A phenylalanine flanked by glutamates was the landmark of this site on tRNA (guanine-N(7)-)-methyltransferase from an FCB group bacterium. It sat on a helix close to a strongly acidic loop, and a 67-residue minibinder was modelled against it.

Target sequence: MGRPSVGGRPLFVDLQTTGTAVSSSLLIQLDEESDDDPILNLATFFANDHPIEVELGFGKGRFLLDAAQRRPAHNFIGVEVASKYLRLAHGRARRRELQNLRFIHGDAREFVEFFVPAESVHAVHVYFPDPWPKKKHHKRRLIDAGFLSEAWRILQPEGRLWIATDHDEYYEVILEAFESFDQHFDLIEAPWNGVTTNYEDKFVSLGSTIHRHIVAKI

Starting binder: SLYFGVNIEEYPPEDRREFWKLYRAYWRAEDEADDSGGEEARRAREEAERAAAQMRALREKAERRNQ

Computed backbone of the complex, before any changes:
């Protein structure tokens, strides 16, 4: 059973630009105290039927902002637990006037498990998830077999799960988790270009080996 | 992960809400057990186990319904 990364909800509400003249709020409000069904209809967050892609743990939002700007015919939802990072990425998105991007302040595992319907997203992106290097904290890691099961469920047919990490031990654990999913995912062996060039330059300059794993829902 | 069982999307809507509530209660109790000692930790572990048992019951109900 997954553990929430910061032990909490509630929904972070005060990042929303309140109901003045122009409602350009990119922040999705999750009402976890509602009597309503927690399962969302993700398409209602956008004025179109474009494919929806999700980034879990978007940090400062470099991938998310770049992807939304480069691909206006796709919709993007970012989930981040750190309010500092969410505020930064949200402000940048507003200044760029991006309309195909929405932000959720929350736990990535809870979002996937409780709020996202089956076969509702075209891609799931997990870039540099926290490796929690101390053994006692490994239960906090996002990617495990339970997560892979839920990522498979929420992906539409042929949708892709994109993973990148520079942590060797965690990557080995991730590959082991995939061993139970031979009938659920096909490995995509293609040159990786999911993160912007600026991120690649930064990681190369630090001397890090970047492990990449891309799979498609069968 | 809810582990290998069916997702709450397959539950009746009222059971989805209850499961989510139990999930939050379970992890709150687990955190308390980790942060406490003695009798408080024991009570928190018992609370976590009660929530887990109720979650299992809701899952089993959903699995029977989906047959």
């Amino acid at each position: 059973m997954g553990r929430p990364s910061v032990g909490g909800r509630p929904l972070f509400v005060d990042l929303q630009t309140t109901g003045t003249a122009v409602s350009s709020s990119l922040l999705i409000q999750l009402d976890e105290e509602s009597d309503d069904d927690p399962i969302l209809n993700l398409a209602t967050f956008f004025a179109n039927d474009h494919p929806i892609e999700v980034e879990l743990g978007f940090g400062k939002g470099r991938f998310l902002l770049d992807a939304a700007q480069r691909r206006p015919a796709h919709n993007f939802i970012g989930v981040e637990v750190a309010s500092k990072y969410l505020r930064l990425a949200h402000g940048r998105a507003r200044r760029r006037e991006l309309q195909n991007l929405r932000f959720i302040h929350g736990d990535a595992r809870e979002f996937v498990e409780f709020f996202v319907p089956a076969e509702s997203v075209h891609a799931v992106h997990v870039y540099f998830p926290d490796p929690w290097p101390k053994k006692k904290h490994h239960k906090r890691r996002l990617i495990d077999a339970g997560f892979l099961s839920e990522a498979w469920r929420i992906l539409q047919p042929e949708g892709r799960l994109w993973i990148a990490t520079d942590h060797d031990e965690y990557y080995e654990v991730i590959l082991e988790a995939f061993e139970s999913f031979d009938q659920h995912f096909d490995l995509i062996e293609a040159p990786w270009n999911g993160v912007t060039t600026n991120y690649e330059d930064k990681f190369v300059s630090l001397g890090s080996t970047i492990h990449r794993h891309i799979v498609a829902k069968i | 992960s809810l582990y290998f069982g069916v997702n709450i999307e397959e539950y009746p809507p009222e059971d989805r809400r209850e499961f989510w509530k139990l999930y939050r209660a379970y992890w709150r109790a687990e955190d308390e057990a980790d942060d406490s000692g003695g009798e408080e930790a024991r009570r928190a572990r018992e609370e976590a186990e009660r929530a887990a048992a109720q979650m299992r019951a809701l899952r089993e109900k959903a699995e029977r319904r989906n047959q």

Every structure here was computed, and every effect on binding was judged from a predicted interface rather than measured.

That phenylalanine was target F114. The binder surrounded it with I8 from its N-terminal loop and F19, W20 and Y23 from helix 1. Each mutant was made from the working design, meaning the best one so far. Residues belong to the binder unless marked as the target's.

The first mutant was L2I/R16K/M55I. R16 in helix 1 had lain against target D37 and P38, forming a salt bridge with the aspartate, while L2 in the loop and M55 in helix 2 had no lasting contacts. Predicted binding strength shrank sharply, and no reliable pose emerged. Lysine keeps the charge, so arginine's reach and broad guanidinium group may have mattered, though the other mutations could also have contributed.

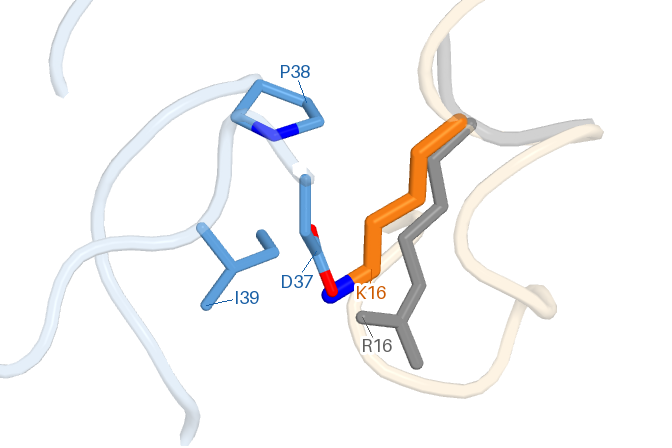
R16K is overlaid on the earlier pose near target D37, P38 and I39, with the old side chain gray, the new one orange and target residues blue. Here and below, any dashes link polar atoms that lie close in one sampled model; the text counts only contacts that most of the models share.

I8M/E9M/W27Y/D34I touched both loop and helix 1. I8 had nestled against target I39 and F114. E9 had contacted target I39, P117 and A118, hydrogen bonding to the alanine's backbone and pairing with target R153. D34 had paired with target K139, and W27 had no regular partner. The target was predicted to be engaged worse than by the working design, with the binder's placement uncertain. Swapping salt-bridging acids for nonpolar residues was a plausible cost.

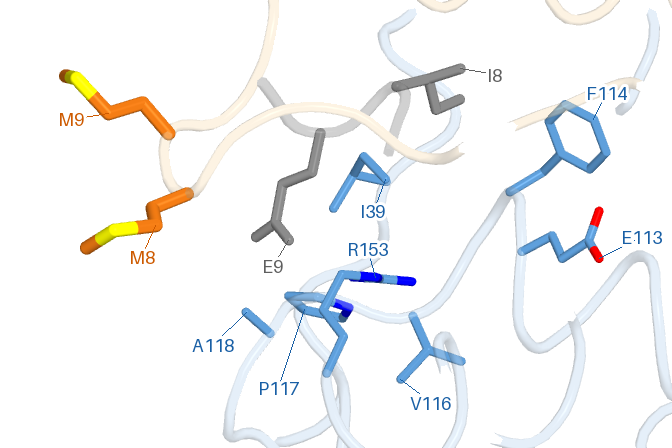
E9M and I8M are overlaid on the earlier pose near target I39, F114, A118 and R153.

In S1D/R16N/Y23F, S1 had been free of the target, R16 had held target D37, and Y23 had leaned on target E110 and F114. Given these mutations, the binder was expected to bind far worse, and it could not be placed with confidence. Asparagine is short and neutral, so it could not have kept the salt bridge. Any role for the tyrosine hydroxyl remained unresolved.

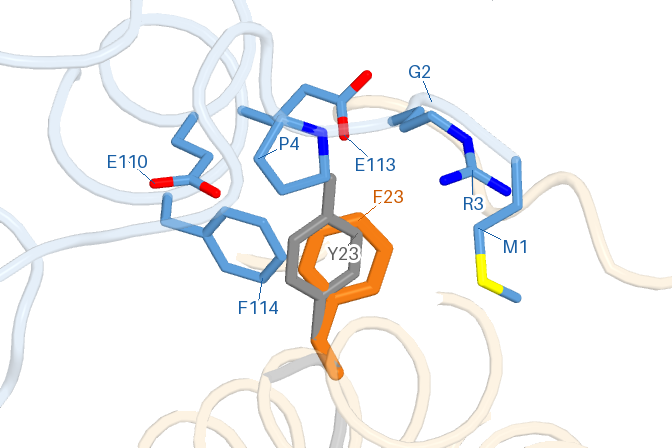
Y23F is superimposed on the earlier pose beside target E110, E113 and F114.

S1R/L2N/E9M changed two noncontacting loop residues along with the glutamate that paired with target R153. Modelled binding persisted about unchanged, and the starting design was retained. In a shifted pose, M9 rested against target I39, F114 and R153. R17 gained a hydrogen bond to the backbone of target S34 and W20 one to target E110, while N7 and R16 lost some contacts. The new packing and hydrogen bonds may have offset the missing salt bridge.

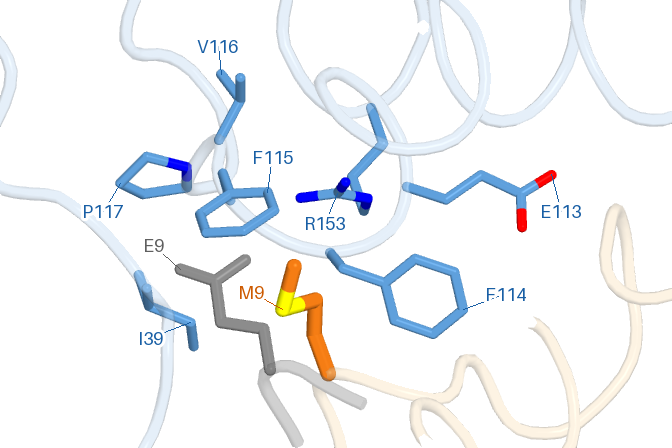
E9M is shown among target I39, F114, P117 and R153.

E9W/R24W/W27L replaced the same glutamate, plus R24, which had grazed target E32, and the unengaged W27 further along helix 1. Computed binding strength fell steeply, leaving no trustworthy pose. A rigid indole may not have fitted where flexible methionine had, but the helix mutations were equally possible culprits.

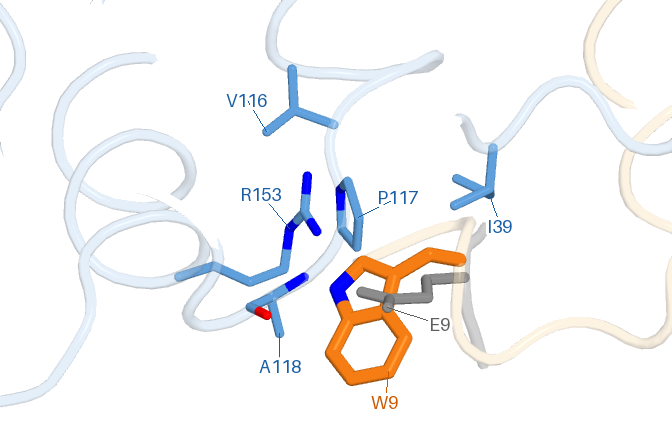
E9W is overlaid on the earlier pose near target I39, P117, A118 and R153.

Next came N7Q/R17N/R24E/D31Q. Loop residue N7 had hydrogen bonded to target E150 and the backbone of target E113, and touched target R153. R17 had reached target D35 and D36 from helix 1, whereas R24 and D31 made only glancing contacts. Predicted engagement was far poorer than the working design's, and the pose was unresolved. Removing two arginines and adding a glutamate probably suited the acidic surface badly.

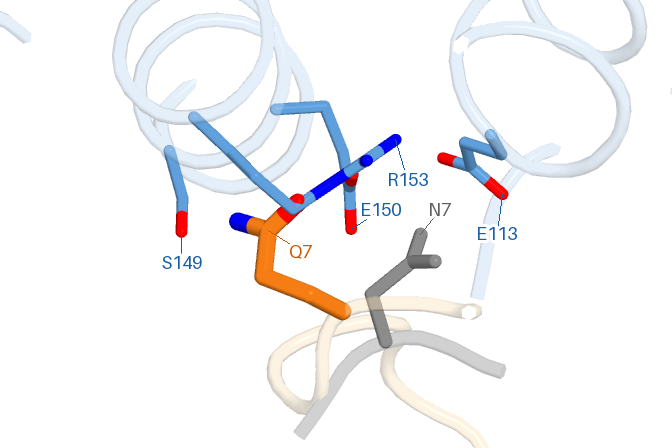
N7Q is set on the earlier pose beside target E113, E150 and R153.

E9A/E30Y/D34Y removed the partners of target R153 and K139, along with E30, a helix 1 residue with no stable contact. This binder was expected to bind much worse. It had no dependable pose to inspect, but losing salt bridges at opposite ends of the interface was a reasonable explanation.

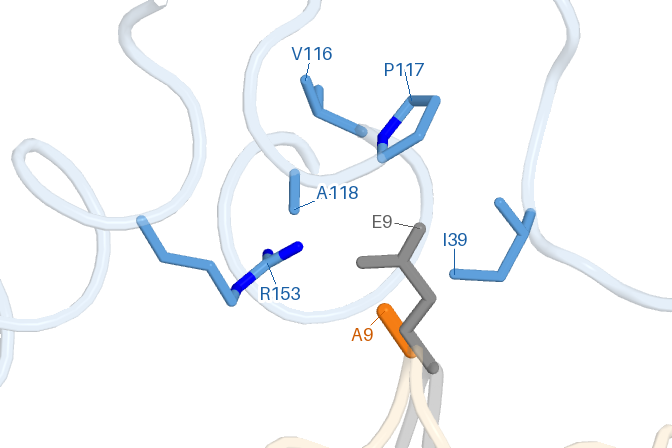
E9A is overlaid on the earlier pose near target I39, A118 and R153.

N7G/R16K/F19H/R24I altered N7's hydrogen-bonding side chain, R16's link to target D37, F19's contact with target F114 and the marginal R24. Binding deteriorated badly in the prediction, with no clear placement. Histidine is more polar than phenylalanine and may have covered the target's ring poorly, although R16K was again a suspect.

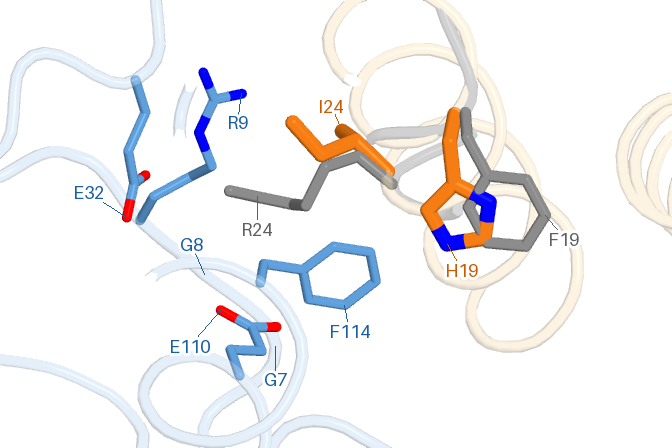
R24I and F19H are superimposed on the earlier pose near target E32, E110 and F114.

E9D/R24M/E30S shortened the acid facing target A118 and R153 and changed two helix residues with little or no contact. Predicted binding strength dropped a long way, and the pose became doubtful. Aspartate might have kept the charge without reaching its partners, and R24M also removed a positive charge near target E32.

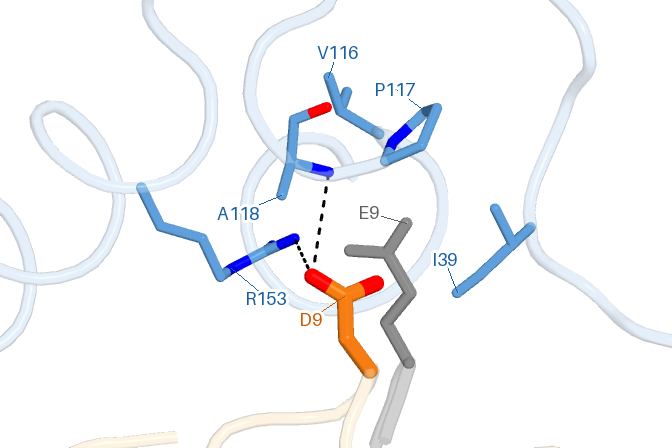
E9D is shown with target I39, P117, A118 and R153.

In I8V/R16E/F19M, I8 and F19 had both bordered target F114, and R16 had paired with target D37. The target was predicted to be engaged far less well than by the working design. No convincing pose remained. A glutamate facing the acidic loop was probably repelled, and packing around the phenylalanine may have loosened too.

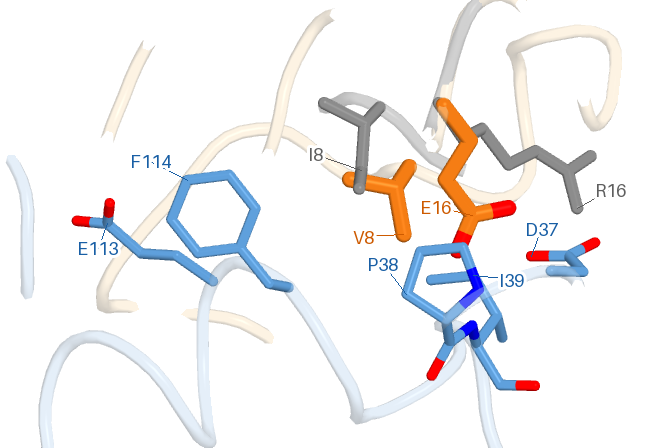
I8V and R16E are overlaid on the earlier pose near target D37, P38, I39 and F114.

I8V/E9R/R16M/Y26Q changed the residues contacting target F114, R153 and D37, respectively, plus Y26, which had no regular contact from helix 1. The binder was expected to bind far worse and found no reliable placement. Both salt bridges were presumably lost, and R9 would have faced another arginine.

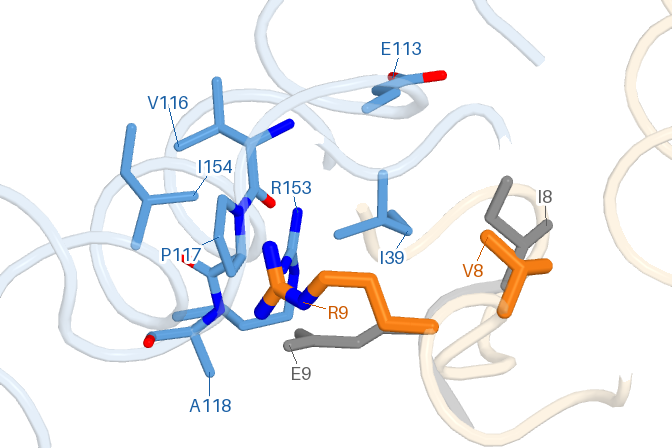
E9R and I8V are set on the earlier pose near target I39, E113, A118 and R153.

S1E/W20L/W27L exchanged both tryptophans and the first residue. Only W20 had consistently touched the target, at E110, F114 and F115. Modelled binding deteriorated greatly, and the pose was uncertain. Lost aromatic bulk was one possibility, but the contacts could not show which mutation was responsible.

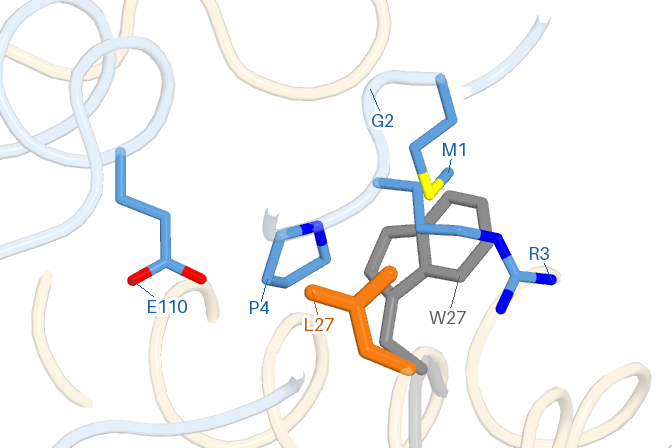
W27L is overlaid on the earlier pose near target R3, P4 and E110.

F4G/W20L/A57E combined the same replacement of W20, beside target F114, with changes to loop residue F4, which had brushed target A145, and noncontacting A57 in helix 2. Predicted binding strength grew greatly, and this became the working design. L20 still met target E110, F114 and F115, while G4 skimmed target G146. The pose shifted: V6 settled against target E113 and F114, its backbone hydrogen bonding to target E150, and N7 lost its earlier contacts. Glycine may have freed the loop to rearrange. Since W20L had also appeared in a much poorer mutant, its company evidently mattered, and no single mutation could be credited.

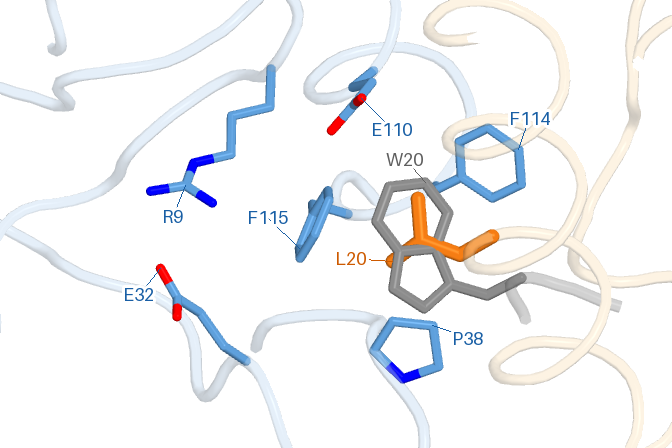
W20L is shown against target E110, F114 and F115.

On that background came G5P/V6I/E10Q, all in the loop. G5 had lightly touched target G146, S149 and E150, V6 had its newly acquired contacts, and E10 had no firm partner. The target was predicted to be engaged better than by the working design, so all three mutations were carried forward. P5 pressed against target S149 and E150, I6 kept valine's contacts, and Y23 gained a hydrogen bond to target E113, though R17 stopped packing against target D35. Proline may have steadied the loop, and E10Q may have eased repulsion from the acidic site.

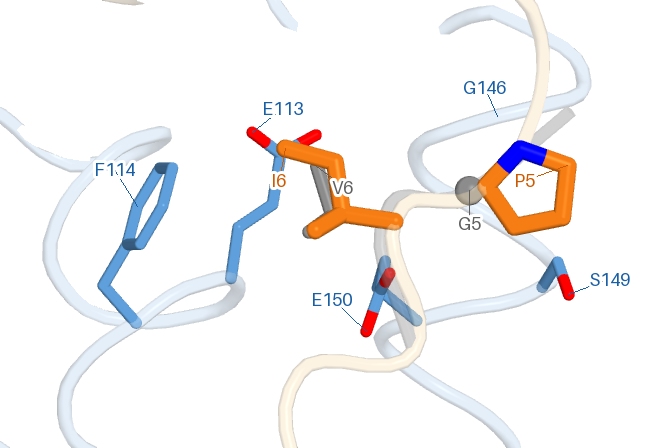
V6I and G5P are shown near target E113, F114, S149 and E150.

In I6Y/R16I/R17E, I6 had lain against target E113 and F114, R16 had spanned target D37 to I39, and R17 had hydrogen bonded to the backbones of target D31, S34 and D36. The resulting binder was expected to bind much worse, and no credible pose appeared. Neither isoleucine nor glutamate offers arginine's charge or hydrogen bond donors, which likely cost the hold on the acidic loop.

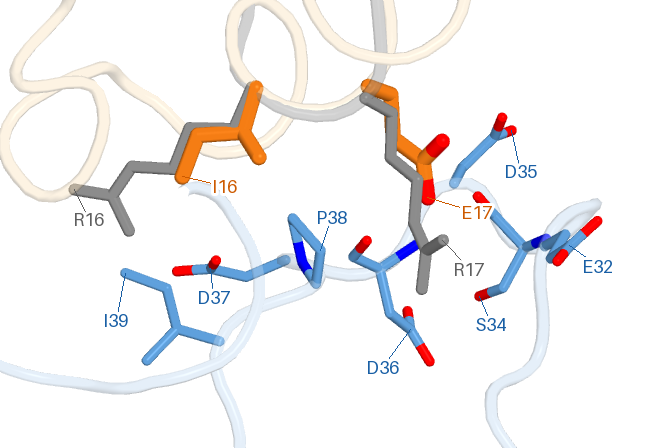
R17E and R16I are superimposed on the earlier pose along target S34 to I39.

S1Y/E9K/L20A changed S1, whose backbone now hydrogen bonded to target D144, E9, still paired with target R153, and L20, beside target F114 and F115. Computed binding deteriorated severely, without a secure pose. Lysine would have put like charges together, and alanine may have been too small for a space that tryptophan and leucine had both filled.

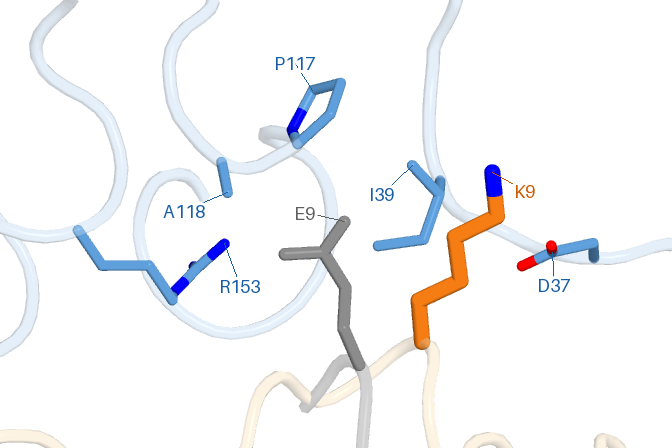
E9K is shown near target D37, I39, A118 and R153.

R16A/R17E/F19K replaced both arginines on the target's acidic loop and the ring adjoining target F114. Predicted binding strength shrank drastically. In the shifted pose, A16 reached only target P38, and E17 scarcely met the loop. K19 still touched target F114 and formed a salt bridge with target E113, but I6 lost both of those residues. The new charge pair, even with added contacts from N7 and W27, apparently could not make up for the losses.

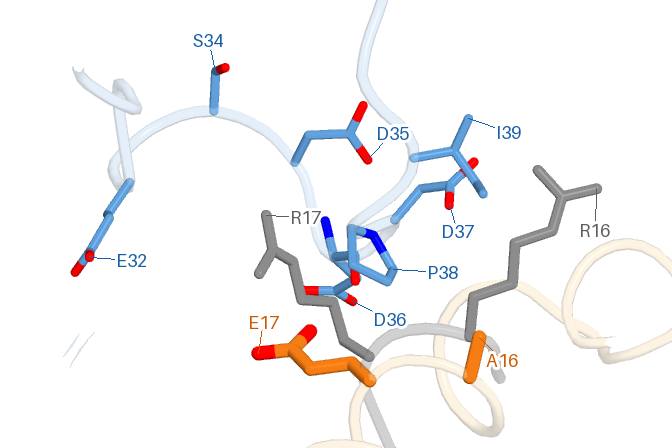
R17E and R16A are shown beside target D35, D36, D37 and P38.

In Y3D/I6Q/P12A/E63N, only I6 had made regular contacts, with target E113, F114 and E150. Y3 and P12 lay in the loop and E63 in helix 2. Predicted binding improved, and this became the working design. Q6 only brushed target E150, but P5 moved from target S149 onto target E113 and F114, and N7 regained target R153. Y23 lost its hydrogen bond to target E113. Proline seemed to take over isoleucine's packing role, although that exchange did not clearly explain the gain.

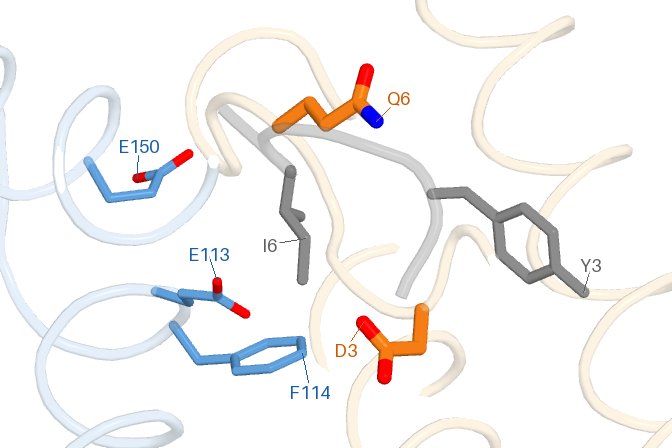
I6Q and Y3D are shown with target E113, F114 and E150.

That design was the best overall and was predicted to bind far better than the start. It carried Y3D/F4G/G5P/V6Q/E10Q/P12A/W20L/A57E/E63N.

Final binder: SLDGPQNIEQYAPEDRREFLKLYRAYWRAEDEADDSGGEEARRAREEAERAAAQMRELREKANRRNQ

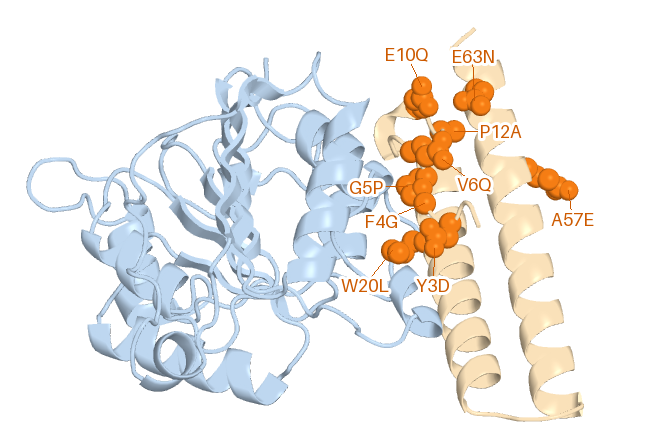
The final complex is shown with the target pale blue, the binder pale orange and side chains that differ from the start as orange spheres.

For this target, the predictions favored a largely nonpolar collar around target F114, supplied by P5, I8, F19, L20 and Y23. Leucine was enough at position 20 in a suitable background, while mutants carrying alanine there, or replacing F19, fared poorly. Every improvement included changes within loop positions 4 to 6 and altered that loop's contacts, making it the most promising place to explore.

Around the collar, they favored matched charges. R16 and R17 held the target's acidic loop, and every mutant replacing either was predicted to be far worse, even with lysine at 16. Position 9 suited a glutamate reaching target R153 and the backbone of target A118, though methionine was tolerated in one combination. In the final model, K21 also paired with target D35 and R24 with target E32 and E110, while E30, D31 and D34 met the basic patch of target K139 and R140, with W27 lying alongside.

Because mutations always came in groups, these preferences remained inferences. On balance, the predictions favored keeping the long arginines and the nonpolar cover over target F114, and avoiding acids at 16 or 17, bases at 9, and the loss of carboxylates facing the target's basic patch.